Tuning a minibinder against an Anaerolineae virulence factor

The starting design is an 86-residue helical minibinder that rests against the strands and helices of a virulence factor from an Anaerolineae bacterium. All structures and binding outcomes here are computed predictions, not measurements.

Target sequence: MTTVKIMYWQDIPCTVRAEAGRRQRVSRPLPDIFMAVIDAIAMKQGLTGSDEYQNQFHWGEAEERSGSPEEAADAVVAEVVANYPKSWLVERSKQAGAAIDESAAE

Starting binder: SIEILREVAREMEEELEKAEDELQLMAFYRKVVRQHPEYADEIYPIVESLVKRLAEEAKEEGDEDKYNILKFFLRVIRRVWEYRKQ

The two are predicted to dock like this:
Amino acid sequence: MTTVKIMYWQDIPCTVRAEAGRRQRVSRPLPDIFMAVIDAIAMKQGLTGSDEYQNQFHWGEAEERSGSPEEAADAVVAEVVANYPKSWLVERSKQAGAAIDESAAE
Amino acid sequence: SIEILREVAREMEEELEKAEDELQLMAFYRKVVRQHPEYADEIYPIVESLVKRLAEEAKEEGDEDKYNILKFFLRVIRRVWEYRKQ
């Protein structure tokens, strides 16, 4: 069994970690738009000059998945991308009053 | 003094080499900066250089997990640095 967890900044995911013991660990970054949205919102919310930007990163709850760490991480990345489509991320950024460079999604 | 910065570099390199978690690295880095606030402007470039070298070594060894952990850590501390410069 593989344990998989997702790192979030506030309610926005940014990376996936899967592990099956200490020697079988995989980290998978999400597409760059996730961090771009996080950074845009952090700037708008005035989190500069304090630890608050950094403090908003946290691991979500770990879940058990079948397959290798690679297979489990890839599956969870696909699920996250499906649950957080580009349109959702753009709208989330707009609700925070932040501009996002859509070319960074590439 | 230069001896403080050398000790910081040594401690940071040890932590970067053994780190298994991005949040662990971020907490350790924050502790180091808080312990030496008069050297904050010198600590970031030292740590940036260490992280870039160790990430390249991880990439050459095929250690993608370590590479991704280090890249994420660098992106976060660089963003914090840039925010403080504004």

The binder's second helix and the loop before it meet the target's R17 and R25 and a hydrophobic patch around M7, F57 and W59. Its fourth helix runs from the target's S27, past M35 and D39, to M43 and Y53. Each trial makes one substitution in the current lead, initially this design.

The binder's V80, in the fourth helix, rests against target Y53. Does V80L enhance predicted binding? Yes, greatly, and it becomes the current lead. Leucine still meets Y53, and farther away binder A19 gains a backbone hydrogen bond to target R25. Binder D21 and D65 gain salt bridges to target R17 and R25, while binder E20 loses bonds to those arginines. The longer side chain may help the whole binder settle differently.

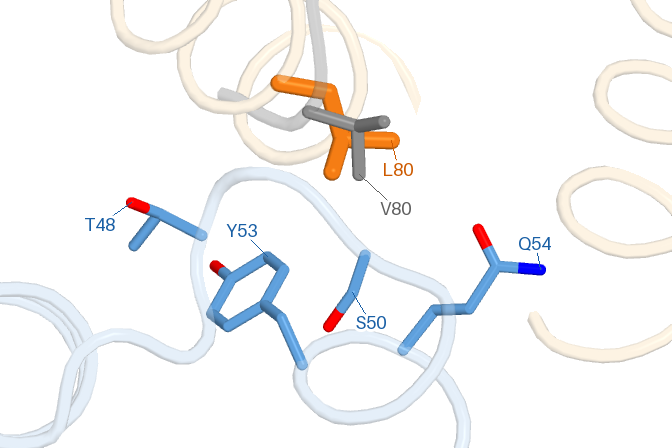
V80L beside target T48, Y53 and Q54, with the old side chain gray, the new one orange and target residues blue. The close-ups each come from a single predicted structure, whose polar contacts are dashed; the text counts only contacts that most of the models share.

In the second helix, binder E22 touches target M7 and forms a salt bridge with R17. Is the interaction likely to be reinforced by E22N? No, likely undermined. Asparagine only grazes target M7 and T15, and probably lacks the reach and charge to hold R17.

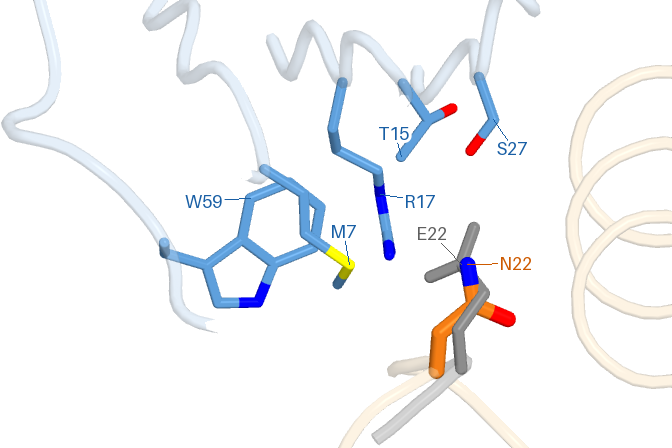
E22N near target M7, T15 and R17.

Next door, binder L23 nestles against target M7, F57, H58 and W59. Up, down, or flat: predicted binding after L23F? Down. Phenylalanine keeps those neighbors, but binder D21 loses its bonds to target R17 and W59, suggesting that the bulkier ring displaces the adjacent loop.

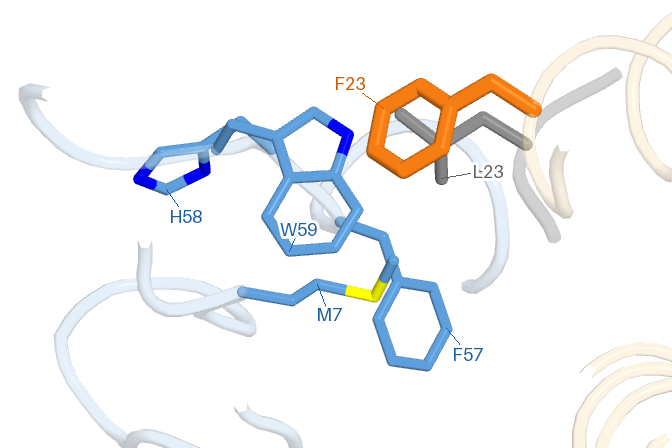
L23F with target M7, F57, H58 and W59.

Farther along that helix, binder R30 lies against target D51 and Q54. Does R30Y make this a weaker binder? Yes, it is predicted to be weaker. Tyrosine touches the same residues, but bonds to target R25, S27 and R28 are lost elsewhere. A positive side chain may better suit the acidic D51.

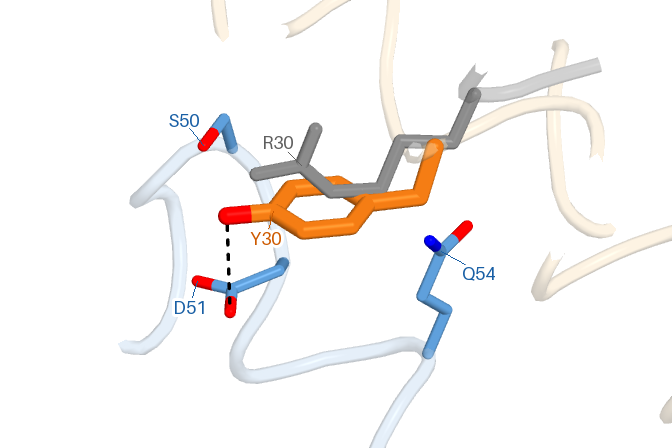
R30Y beside target S50, D51 and Q54.

The binder's F72, in the fourth helix, presses on target M7, C14 and F57. Does F72I represent an improvement in modelled binding? No, a large regression. Isoleucine meets target T15 instead. Because it branches close to the backbone, it may be the wrong shape for this hydrophobic patch.

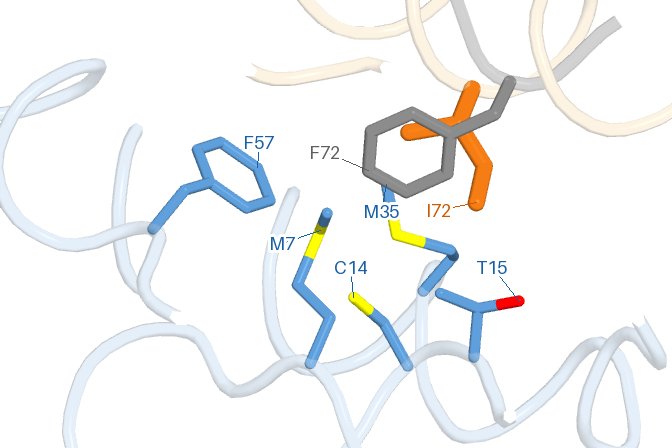
F72I among target M7, C14, T15 and F57.

One turn on, binder R75 leans on target M35 and forms a salt bridge with D39. How does R75L stack up against the current lead on predicted binding? Behind it. Leucine retains the M35 contact but cannot pair with D39, a likely cause of the decline, although bonds elsewhere also disappear.

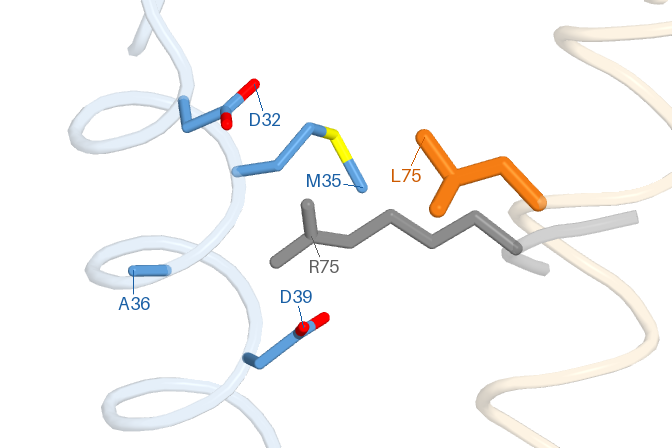
R75L near target M35 and D39.

Near the end of the fourth helix, binder Y83 covers target M43 and T48. Does Y83H enhance computed binding? No, it is essentially unaltered, so tyrosine stays. Histidine touches the same residues, suggesting that a smaller ring can supply much the same packing.

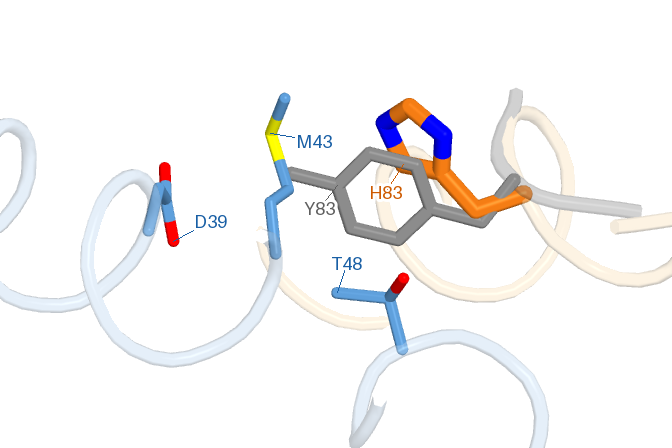
Y83H with target D39, M43 and T48.

Return to binder E22, which touches target M7 and pairs with R17. Is the interaction likely to be reinforced by E22D? No, likely undermined, and badly. The variant cannot be placed reliably on the target, so its contacts are unknown. Aspartate keeps the charge but is one carbon shorter, which suggests that reach matters here.

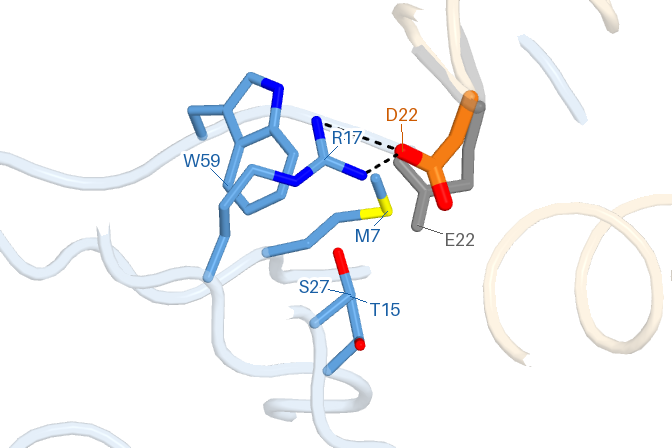
E22D near target M7, R17 and W59.

Binder F72 still sits against target M7, C14 and F57. Up, down, or flat: predicted binding after F72L? About flat, and phenylalanine is retained. Leucine shifts to target M35, while binder I69 and V76 pick up contacts with target R17 and Y53. Compared with isoleucine, leucine branches farther from the backbone, so shape may matter more than aromaticity.

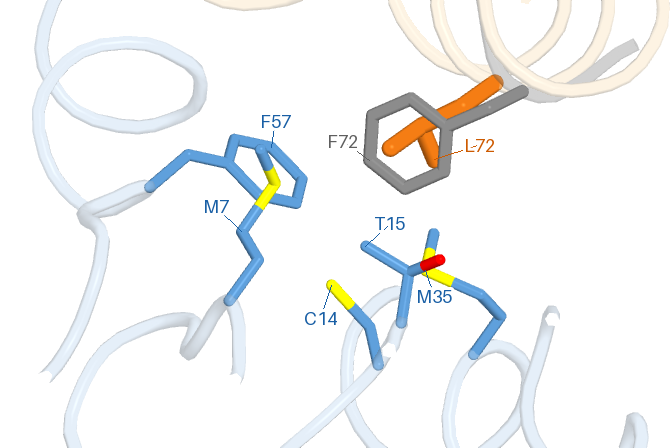
F72L among target M7, C14, M35 and F57.

In the binder's loop, D21 forms a salt bridge with target R17 and a hydrogen bond with W59. Does D21S make this a weaker binder? Yes, far weaker in the prediction. Serine merely brushes R17, and losing the carboxylate that linked it to W59 probably explains the fall.

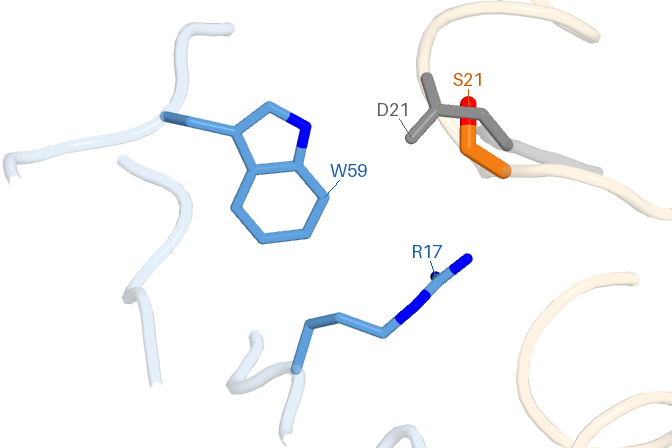
D21S beside target R17 and W59.

The neighboring binder residue, E20, makes a backbone hydrogen bond to target R25. Does E20R represent an improvement in predicted binding? No, it is neither clearly better nor worse, and glutamate stays. The bond survives, though binder A19 loses its own to R25. A contact made through the backbone plausibly tolerates even a reversal of charge.

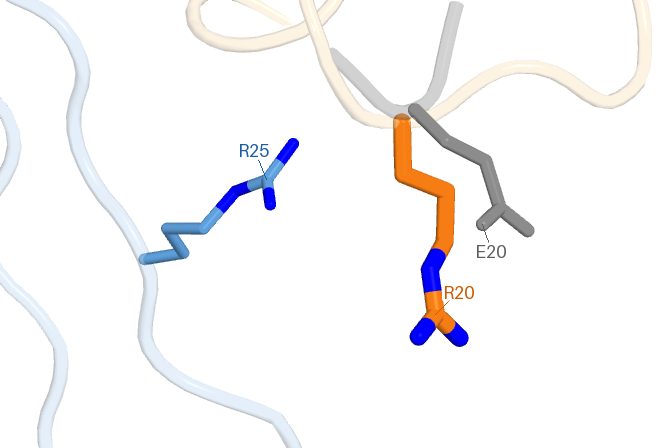
E20R next to target R25.

The binder's I69, in the fourth helix, only skims target R17, R25 and S27. How does I69V stack up against the current lead on modelled binding? Ahead of it, so V69 joins L80 in the current lead. The smaller valine skims the same residues, and the contacts do not explain the gain.

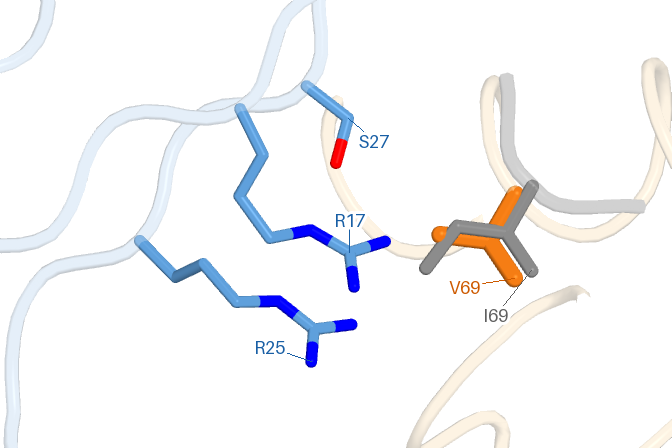
I69V near target R17, R25 and S27.

A turn earlier, binder D65 forms a salt bridge with target R25 and hydrogen bonds to the backbone and side chain of S27. Does D65E enhance predicted binding? No, it reduces it sharply. No dependable bound arrangement emerges. The extra carbon may push the carboxylate out of a closely fitted polar network.

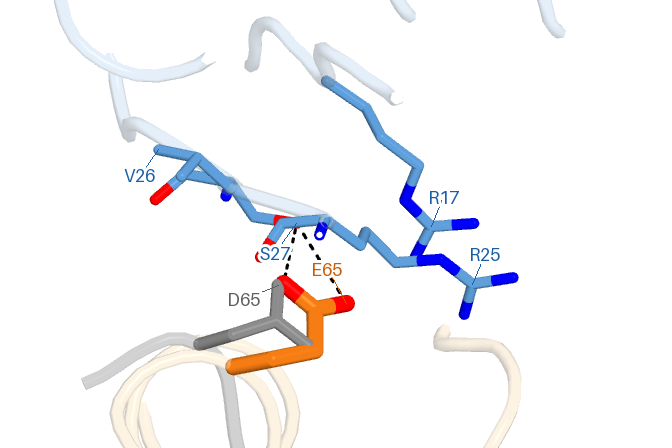
D65E with target R25, V26 and S27.

Back in the loop, binder A19 holds target R25 through a backbone hydrogen bond. Is the interaction likely to be reinforced by A19Q? No, likely undermined. Glutamine loses the bond and hardly meets R25, perhaps because the larger side chain shifts the loop's backbone.

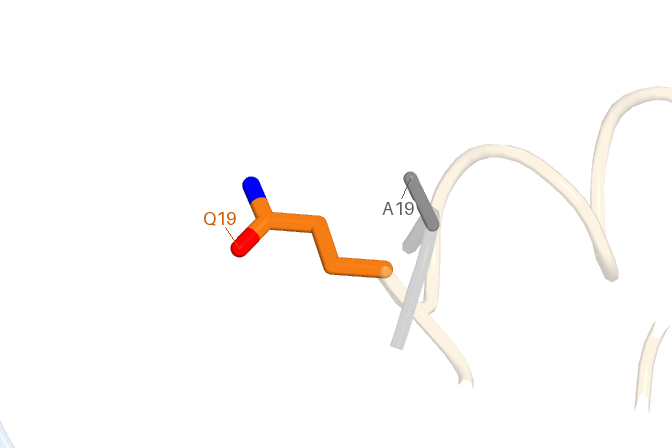
A19Q, with no target residue close enough to be drawn.

The binder's V33, in the second helix, has no consistent contact with the target. Up, down, or flat: computed binding after V33L? Essentially flat, so valine remains. Leucine finds no steady partner either, presumably because this position lies outside the interface.

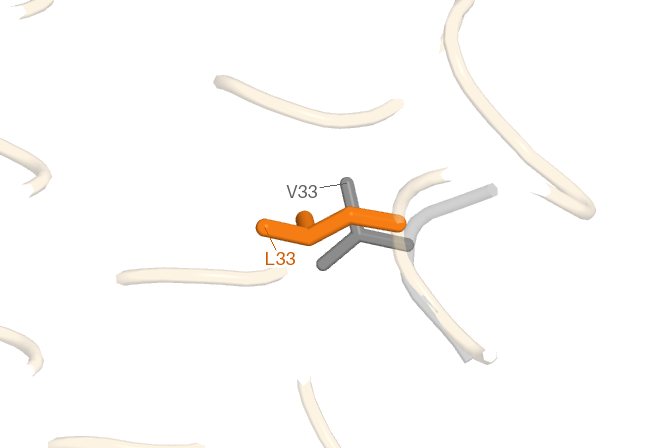
V33L, with no target residue near enough to appear.

In the fourth helix, binder V76 touches target F57. Does V76I make this a weaker binder? Not weaker, just about equivalent in the prediction, and it is not carried forward. Isoleucine reaches target Y53 as well as F57, but the added contact apparently contributes little.

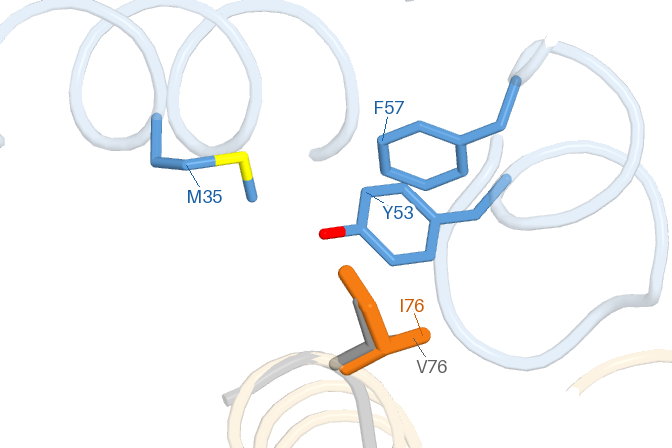
V76I beside target M35, Y53 and F57.

In the current lead, binder Y83 lies against target M43, T48 and Y53 and donates a hydrogen bond to the backbone of D39. Does Y83W represent an improvement in predicted binding? Yes, an improvement, and it is kept. Tryptophan trades the hydrogen bond for packing against D39 and retains the other neighbors, while binder L80 gains contact with target Q54. The broader ring probably covers this surface more fully.

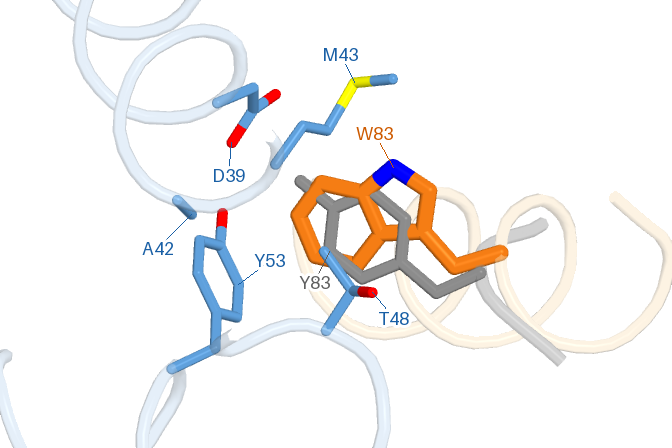
Y83W among target D39, M43, T48 and Y53.

The best design overall is I69V/V80L/Y83W, which has a confidently modelled interface and is predicted to bind far better than the starting design.

Final binder: SIEILREVAREMEEELEKAEDELQLMAFYRKVVRQHPEYADEIYPIVESLVKRLAEEAKEEGDEDKYNVLKFFLRVIRRLWEWRKQ

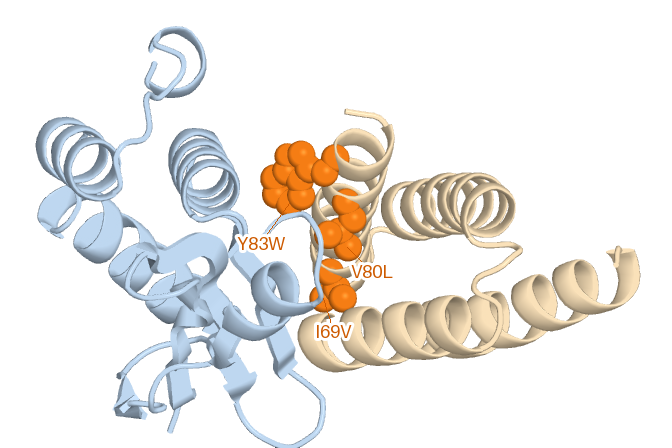
The whole final complex, with the target pale blue, the binder pale orange and the side chains that differ from the start as orange spheres.

Against this target, the predictions favor acidic side chains of the right length facing its R17 and R25: aspartate at binder positions 21 and 65, and glutamate at 22. They also favor keeping arginine at binder positions 30 and 75, beside target D51 and D39. For packing, they prefer leucine at binder position 23 and phenylalanine or leucine at 72, with leucine at 80 and tryptophan at 83 covering the area around target Y53 and M43. Small residues suit binder positions 19 and 69, while 20, 33 and 76 tolerate the substitutions tried.

The predictions argue against neutralizing binder D21, shortening E22 or lengthening D65, since keeping the charge alone is not enough. They likewise disfavor replacing binder R30 or R75 with the neutral residues tried, adding bulk at 19 or 23, and placing isoleucine at 72.